# Side-chain replacements in a nanobody against a VOC family protein

The target, a VOC family protein: MGERTSYTPGTFCWVDLVSADQGAAKRFYTSLFGWDYEDLPLGERTFYSVAQVDAQPVAAIVPLPDPSVPPHWNCYVSVEDANAAAARAHELGATVVLPAGDVGDSGRLAVIQDPQGALLSVWQPGEHFGAALVNGPGLLSWNDLLSPDVEASAAFYRELFAWTIEEIPEAQGQYWSIANDGNLNGGLMPMPPGGHPAWNLYFGVEDAEAAITRAAELGAETLMGPTPVPSGRFAVLRDPENAVFSVVDGQFDP

The starting nanobody (both chains are numbered sequentially): QVQLQESGGGLVQPGGSLRLSCAASGFTLSRYIMRWYRQAPGEEREFVAFILWGGPVYNYADSVKGRFTISRDNGKNTLYLQMNSLKPEDTAVYFCVASVTRETQSWGQGTQVTVSS

Predicted starting complex, target first:
Amino acid sequence: MGERTSYTPGTFCWVDLVSADQGAAKRFYTSLFGWDYEDLPLGERTFYSVAQVDAQPVAAIVPLPDPSVPPHWNCYVSVEDANAAAARAHELGATVVLPAGDVGDSGRLAVIQDPQGALLSVWQPGEHFGAALVNGPGLLSWNDLLSPDVEASAAFYRELFAWTIEEIPEAQGQYWSIANDGNLNGGLMPMPPGGHPAWNLYFGVEDAEAAITRAAELGAETLMGPTPVPSGRFAVLRDPENAVFSVVDGQFDP
Amino acid sequence: QVQLQESGGGLVQPGGSLRLSCAASGFTLSRYIMRWYRQAPGEEREFVAFILWGGPVYNYADSVKGRFTISRDNGKNTLYLQMNSLKPEDTAVYFCVASVTRETQSWGQGTQVTVSS
């Protein structure tokens, strides 16, 4: 489990879920991850529910902005200037889904859809820098891009964030590493048949099989796994509102 | 500064087992690509296995699949290679490697494994 007090620009820093039934979503993720919540007002009857572990912010759950938007998890990358990042993304062929704007004193947000179709949020920190705890049970632990055109996605993100993106030769066309300022920052892989372009996030759990069983009892569906890996097991899940997320058990780094 | 030190090599008969260790210092094992390579006399070094947390992809060389297992212990900041059903063809110096990019590789000194009747 790792503590964070800031994020270098270009580093994944936060995740949140847009949910049609926020109360049910909060109960579901509490059962899996043991989250507590602090509700921050967004409007008269709407809240941004900040998930907490040890009273530290780790993720959030928020109502859908529009009933036509399907529930989904959003991944956030820290940037120095949200307006500049959105403008640069547009120049590089992305669609700006949400123009850069203030989120109170917390920071500035823009949302893009990359040229291959994956949504990504860029975050200019104010008082809120991102997740204070990572890499453990109930905590964000990794981000992978699923892309229909790995080389085109790599070219876009190299230009947007100055990431170093390299094929791992031993993975034989199945995985590319992403480094930001000399530190690993996620991965990039070909989209599986029948999949969708997306940034896929991984939450830590103590036991992937137990998490799968518990999630199924609560109305979730397992899309893949549990699949053994050298460090543990992982699984891909769909929550009761069809939002996709992954879990991983085993040993966690700080 | 990243430093890696391999140990656990030695002489073993065919069909035997060894466990190699790679103690890491100067870094936390978070999000490094960790690899084992081996090099037999007069040959080029050969990939054996790698581990990357957070990715769906990890691999073993075909020659060692089912016999070798890569693992790590975060409490000891140590990478392992469990080698079972050893063959004379596994005779080599074994190296552990830590990297983030191709340009940032750190190599250990190596440990000799000899499989001989």
């Amino acid at each position: 489990m790792g503590e964070r007090t800031s994020y270098t620009p270009g580093t994944f820093c936060w995740v949140d879920l847009v949910s049609a039934d926020q109360g049910a979503a909060k109960r579901f993720y509490t059962s899996l991850f043991g989250w507590d919540y602090e509700d921050l007002p967004l409007g008269e009857r709407t809240f941004y529910s900040v998930a907490q572990v040890d009273a530290q912010p780790v993720a959030a759950i928020v109502p859908l902005p529009d009933p036509s938007v399907p529930p989904h998890w959003n991944c956030y990358v820290s940037v120095e200037d949200a307006n500049a990042a959105a403008a640069r993304a547009h120049e590089l062929g992305a669609t700006v889904v949400l123009p850069a704007g203030d989120v109170g004193d917390s920071g500035r947000l823009a949302v893009i859809q990359d040229p291959q179709g994956a949504l990504l949020s860029v975050w200019q920190p104010g008082e809120h820098f991102g997740a204070a705890l990572v890499n453990g049970p109930g905590l964000l632990s990794w981000n992978d891009l699923l892309s229909p055109d790995v080389e085109a996605s790599a070219a876009f993100y190299r230009e947007l964030f100055a990431w170093t993106i390299e094929e791992i030769p031993e993975a034989q066309g199945q995985y590319w590493s992403i480094a930001n300022d000399g530190n690993l920052n996620g991965g990039l892989m070909p989209m599986p048949p029948g999949g969708h372009p997306a940034w896929n996030l991984y939450f830590g759990v103590e036991d992937a099989e137990a998490a799968i069983t518990r999630a199924a009892e609560l109305g979730a569906e397992t899309l893949m796994g549990p699949t053994p890996v050298p460090s543990g097991r992982f699984a891909v899940l769909r929550d009761p509102e069809n939002a996709v997320f992954s879990v991983v058990d085993g040993q966690f780094d700080p | 500064q990243v430093q890696l030190q391999e140990s656990g090599g030695g002489l073993v008969q065919p069909g035997g087992s060894l466990r190699l260790s790679c103690a890491a210092s100067g870094f936390t094992l978070s999000r490094y690509i960790m690899r084992w390579y081996r090099q037999a006399p007069g040959e080029e070094r050969e990939f054996v296995a790698f581990i990357l947390w957070g990715g769906p992809v990890y691999n073993y060389a075909d020659s060692v699949k089912g016999r070798f297992t890569i693992s790590r212990d975060n409490g000891k900041n140590t990478l392992y290679l469990q080698m079972n059903s050893l063959k004379p063809e596994d005779t080599a110096v074994y190296f552990c490697v830590a990297s983030v990019t191709r340009e940032t590789q750190s190599w250990g000194q190596g440990t000799q494994v000899t499989v001989s009747s």

All structures and binding effects described here were computed, and none was measured.

1. The first trial made the replacement Y58L in the binder's CDR2. Y58 lay against the target's V229 and P230 and hydrogen-bonded to the backbone of P228. The variant came out far behind the starting design in the prediction. No reliable complex emerged, so there were no new contacts to inspect. Leucine is greasy but lacks the hydroxyl and the flat ring, which probably suited this proline-rich stretch.

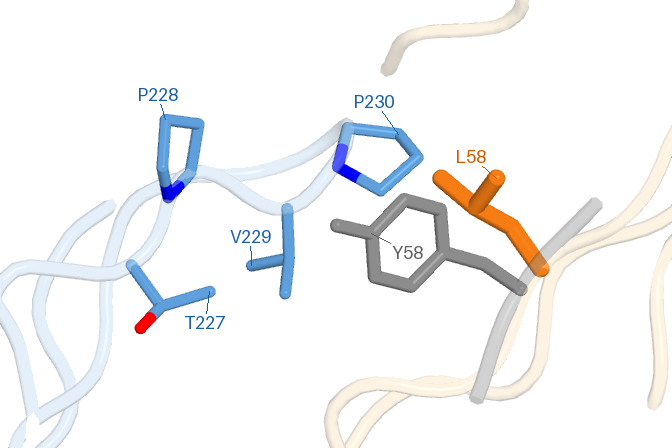
Y58L beside target residues P228, V229 and P230, with the old side chain gray, the new one orange and the target blue. Only one of the repeated predictions is pictured each time, with dashes for its possible hydrogen bonds; the text counts only contacts that most of the models share.

2. L52N+P56Q changed two CDR2 residues: L52, which touched the target's Y175, and P56, which rested on its F234. In the prediction, the pair fell far behind the incumbent, still the starting design. The binder found no dependable placement. Polar amides may have been poor partners for those aromatic rings, though neither replacement was tested alone.

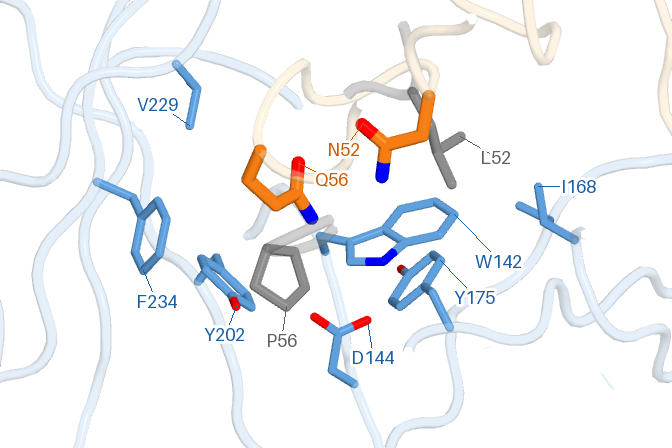
L52N+P56Q, with target residues including W142, Y175 and F234.

3. Y58V+V100N altered the tyrosine on the target's P228–P230 stretch and a CDR3 valine that contacted target residues N183 and L184. This variant came out far behind in the prediction. Its pose was too uncertain to interpret. Given trial 1, losing the tyrosine might have been enough, leaving the effect of V100N unknown.

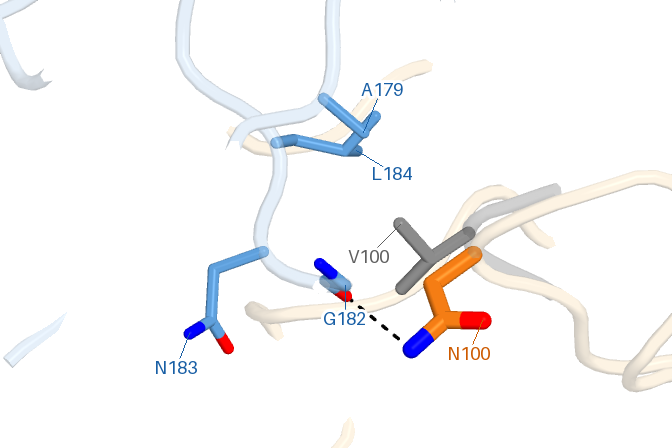
V100N near the target's N183 and L184.

4. L29S replaced a CDR1 leucine that had no consistent contact with the target. The prediction put it far ahead, and it became the incumbent. S29 hydrogen-bonded to the target's N183, and the binder's R31 settled against target D253 in a salt bridge. Meanwhile, binder T28 left target P254, and binder W53 left target S141 and W142. The small polar residue probably helped both through its own bond and by letting CDR1 sit differently.

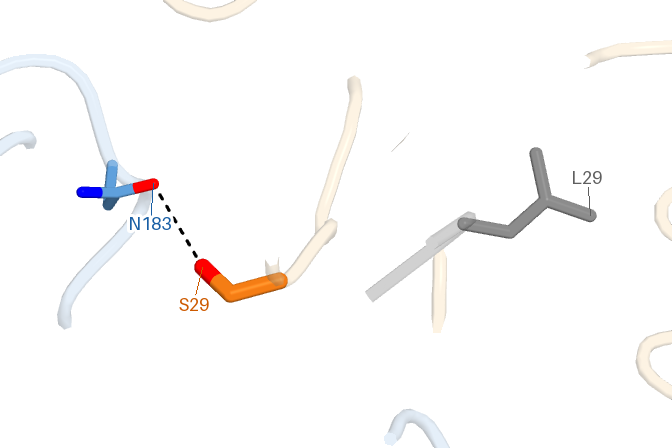
L29S and the target's N183, with the old binder superimposed on the new pose.

5. G54N+T101R replaced a CDR2 glycine that only grazed the target's D253 and a CDR3 threonine that lay on its T164. The combination came out behind in the prediction. N54 reached target F252, and binder P56 picked up target Y202. R101 kept the T164 contact and formed a salt bridge with target E166, but the neighboring binder residue R102 lost its own bridge to that glutamate. The new ion pair thus seemed to be an exchange with little to gain.

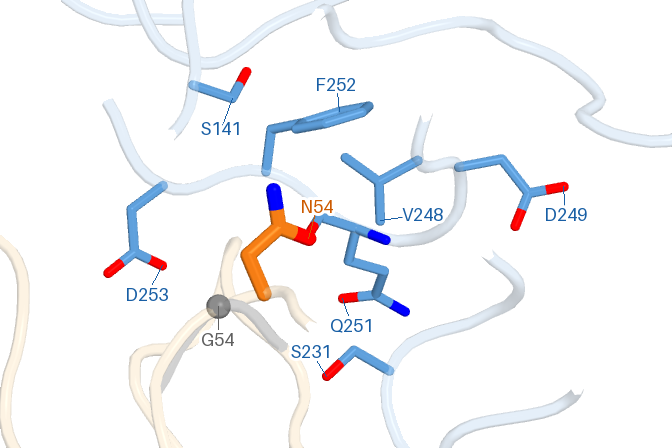
G54N among target residues including S141, V248, F252 and D253.

6. L52A+R102G trimmed the CDR2 leucine on the target's Y175 and the CDR3 arginine that engaged its E166 through packing, a salt bridge and a backbone hydrogen bond. The result was a variant far behind the incumbent in the prediction. It had no trustworthy pose. Removing side-chain support in two loops at once was the likely cost, but the share of each was unclear.

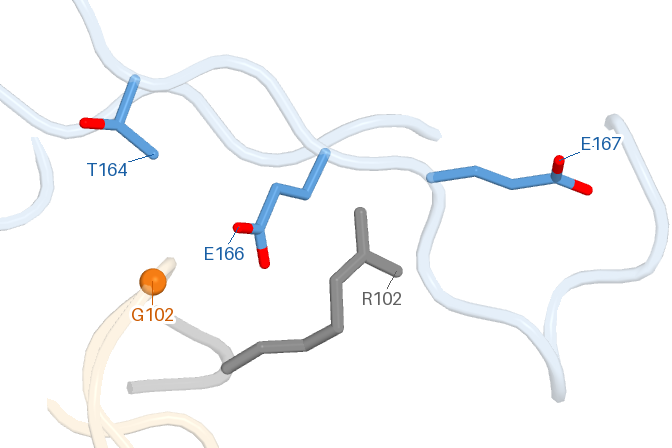
R102G beside the target's T164, E166 and E167.

7. In S30R+Y58N, the old CDR1 serine merely brushed the target's P254, while the tyrosine covered its V229 and P230. The prediction placed the pair behind. N58 held no lasting contact. R30 made a backbone hydrogen bond to target N183 but pressed against target R4, a like charge. Binder S29 traded N183 for the backbone of target G182, binder L52 gained target I168, and binder F50 lost target A171. Either charge repulsion or the missing ring could have accounted for the setback.

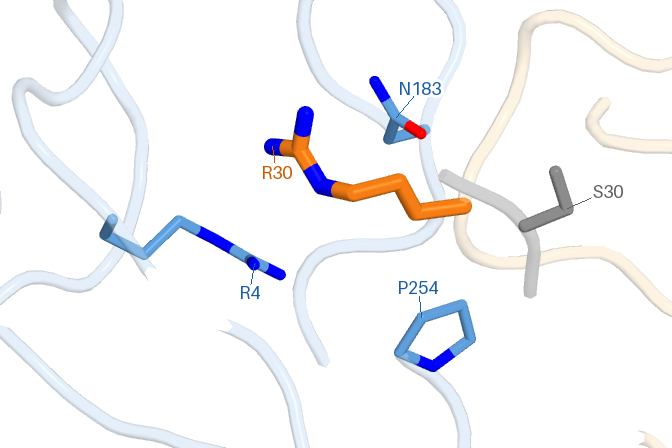
S30R with the target's R4, N183 and P254.

8. Y32G removed a CDR1 ring that made only glancing contact with the target's L184. It came out behind in the prediction. G32 was similarly peripheral, but its binder neighbor R31 stopped packing on L184. The tyrosine may have helped indirectly by bracing the loop, which glycine would leave more flexible.

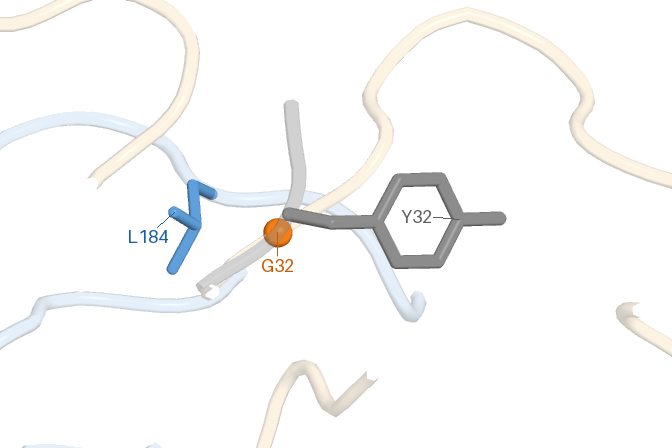
Y32G next to the target's L184.

9. W53H+Y58W exchanged two aromatic residues in CDR2. In the incumbent, W53 leaned on and hydrogen-bonded to the target's D253, and Y58 sat on its V229 and P230. This design ended up behind in the prediction. H53 and W58 reproduced those same interactions, so the contacts did not explain the difference.

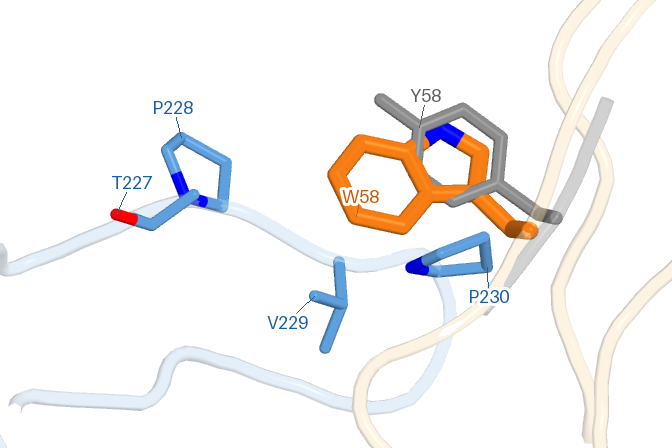
Y58W over target residues T227 to P230.

10. T101R, this time alone, replaced the CDR3 threonine on the target's T164. It came out far behind the incumbent in the prediction. R101 still touched T164 but made no salt bridge, and binder R102 again lost its bridge to target E166. Together with trial 5, this suggested that a second long, positive side chain interfered with its neighbor's hold on that strand.

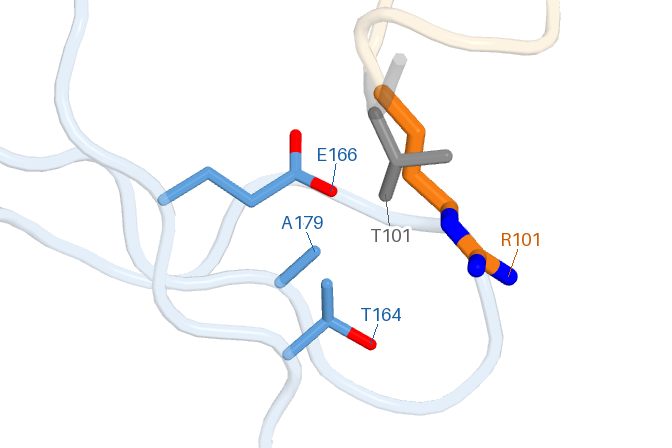
T101R near the target's T164, E166 and A179.

11. F50L changed a CDR2 phenylalanine that spanned the target's I168, E170 and A171, in and beside a short helix. The replacement left the design behind in the prediction. L50 retained only E170. The smaller side chain apparently could not cover the surface that the ring had.

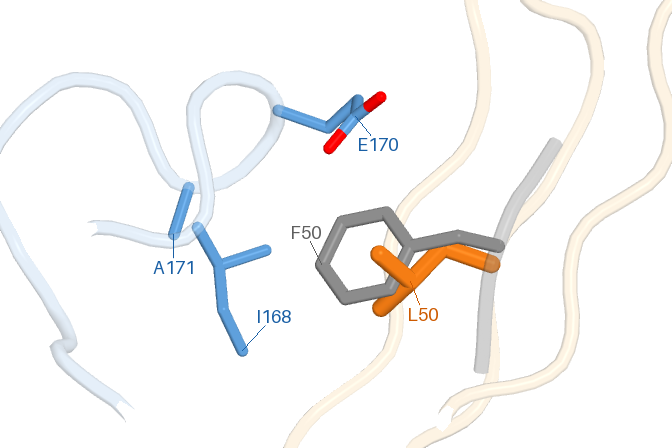
F50L facing the target's I168, E170 and A171.

12. L52F+T101R enlarged both the leucine on the target's Y175 and the threonine on its T164. In the prediction, this pair came out far behind. No convincing complex was obtained. Since T101R had been costly by itself, the trial said little about phenylalanine at position 52.

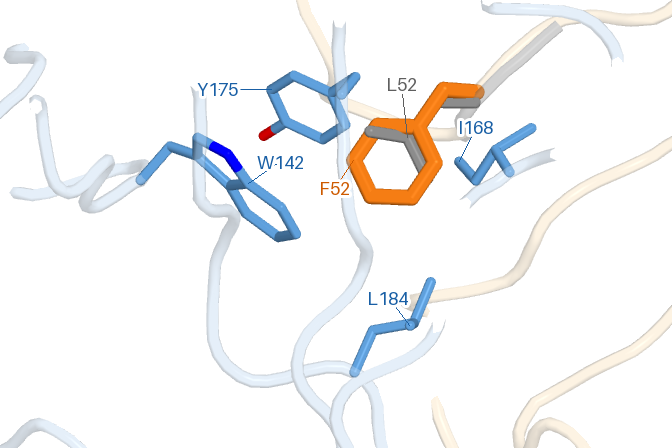
L52F superimposed on the earlier design's pose, with the target's W142, I168, Y175 and L184.

13. W53N+G54P reworked the CDR2 turn, where W53 bonded to and rested on the target's D253 and G54 scarcely reached it. The variant came out ahead in the prediction and took over as the incumbent. N53 hydrogen-bonded to target S231, and P54 packed against target S141 and V248. Binder I51 also gained S231, while binder L52 let go of target Y175. Proline may have stiffened the turn and filled space while asparagine found a polar partner, but the credit belonged to the pair.

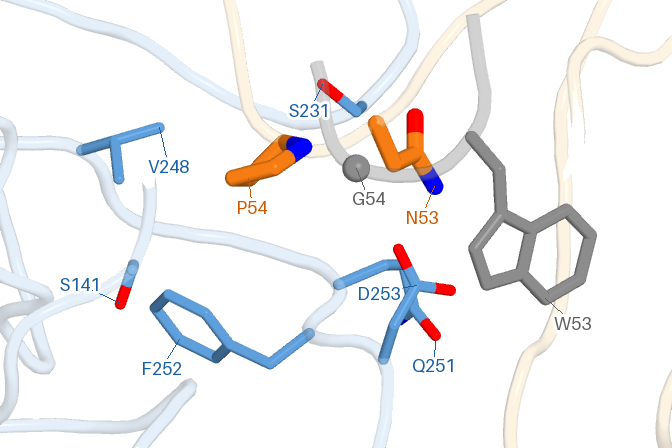
W53N+G54P amid target residues including S141, S231, V248 and D253.

14. P56G+V57Y replaced the CDR2 proline nestled against the target's Y202 and F234, and the valine on its Y175. The prediction put this design far behind. G56 only skimmed target V229, P230 and S231, while Y57 stayed on Y175. Binder L52 regained Y175, and binder I51 lost S231. Glycine probably vacated the aromatic patch and loosened the loop, although the bulkier tyrosine could also have contributed.

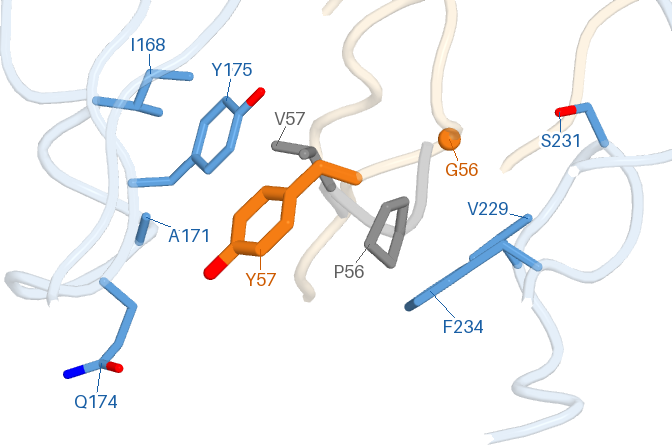
P56G+V57Y, with target residues including Y175, V229, S231 and F234.

15. Y58R put a charged side chain in place of the tyrosine on the target's V229 and P230. It fell far behind the incumbent in the prediction. The binder's position could not be modelled reliably. As with the other replacements here, the likeliest reading was that this nonpolar ridge favored tyrosine's particular size and shape.

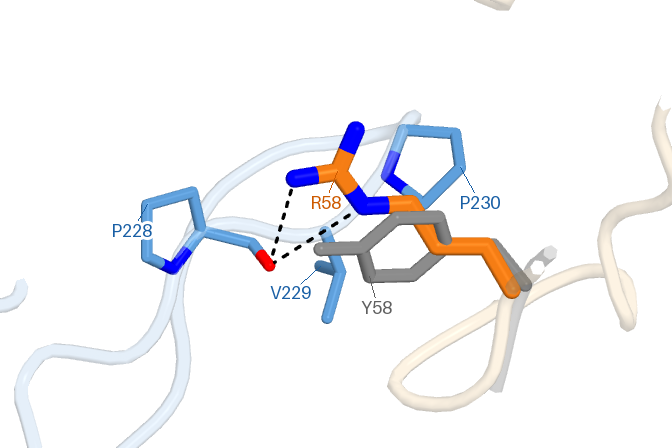
Y58R alongside the target's P228, V229 and P230.

16. G55A+R102K made a small change in each of CDR2 and CDR3. G55 lightly touched the target's V229 and S231, while R102 now lay on target E166, bonding to it through its own backbone and also to the backbone of E167. The pair came out ahead in the prediction and became the incumbent. A55 packed against target W142 and Y175, and K102 kept the E166 contacts without the bond to E167. A methyl group meeting aromatic rings was a plausible source of the gain, though it was never isolated.

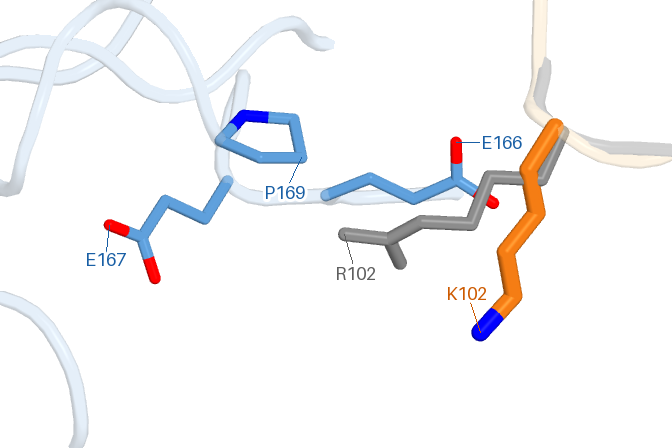
R102K beside the target's E166, E167 and P169.

17. N53L+P56L replaced the asparagine that touched and hydrogen-bonded to the target's S231 and the proline on its Y202 and F234. This variant came out behind in the prediction. L53 made only faint contacts, whereas L56 kept both aromatic partners and added target V229 and V248. Binder P54 lost target S141 and V248, and binder I51 lost S231, which instead bonded to the backbone of framework residue R72. The extra bulk at 56 seemed to displace P54 while position 53 gave up its polar anchor.

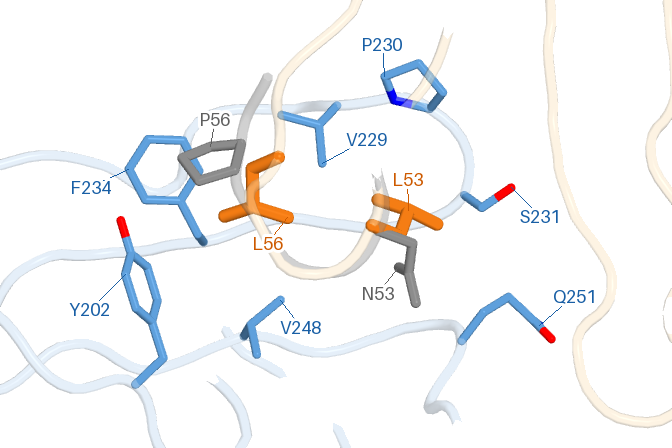
N53L+P56L among target residues including Y202, S231, F234 and V248.

The best design overall came from trial 16. It carried L29S+W53N+G54P+G55A+R102K and came out far ahead of the start in the prediction, with a confidently modelled interface.

Its sequence: QVQLQESGGGLVQPGGSLRLSCAASGFTSSRYIMRWYRQAPGEEREFVAFILNPAPVYNYADSVKGRFTISRDNGKNTLYLQMNSLKPEDTAVYFCVASVTKETQSWGQGTQVTVSS

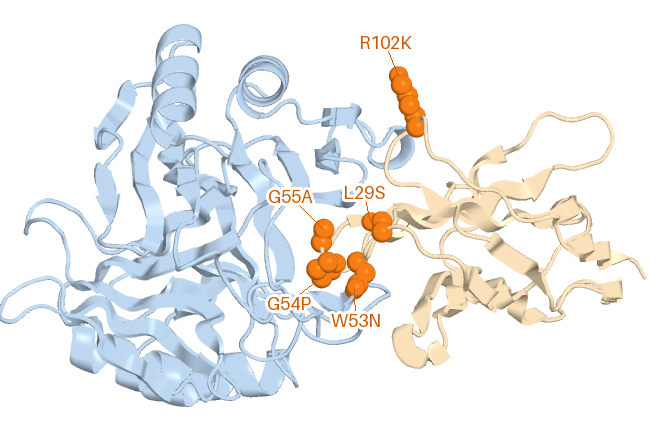
The whole final complex, with the target pale blue, the binder pale orange and the side chains that differ from the start as orange spheres.

Against this target, the predictions favored a compact, closely fitted CDR2. Binder F50 supplied a ring for the target's I168, E170 and A171, and Y58 one for its V229 and P230. Between them, polar N53 met target S231, while the small nonpolar P54, A55, P56 and V57 fitted the surface formed by target W142, Y175, Y202, F234 and V248. Support for the individual residues of this turn came from paired replacements.

In CDR1, the predictions favored serine at 29 to bond with target N183, with R31 paired to target D253 and Y32 retained. In CDR3, they favored threonine at 101 on target T164 and accepted lysine or arginine at 102 against E166. The framework contributed too, with binder R35, Y37 and F47 around target E170, and R72 and N74 at target D253, though these positions were never varied.

The clearest things to avoid, by these predictions, were replacing Y58, shrinking F50, stripping Y32 and putting arginine at 101. Every variant that changed L52 or P56, or placed a positive charge near target R4, also fell behind, although each carried a second replacement.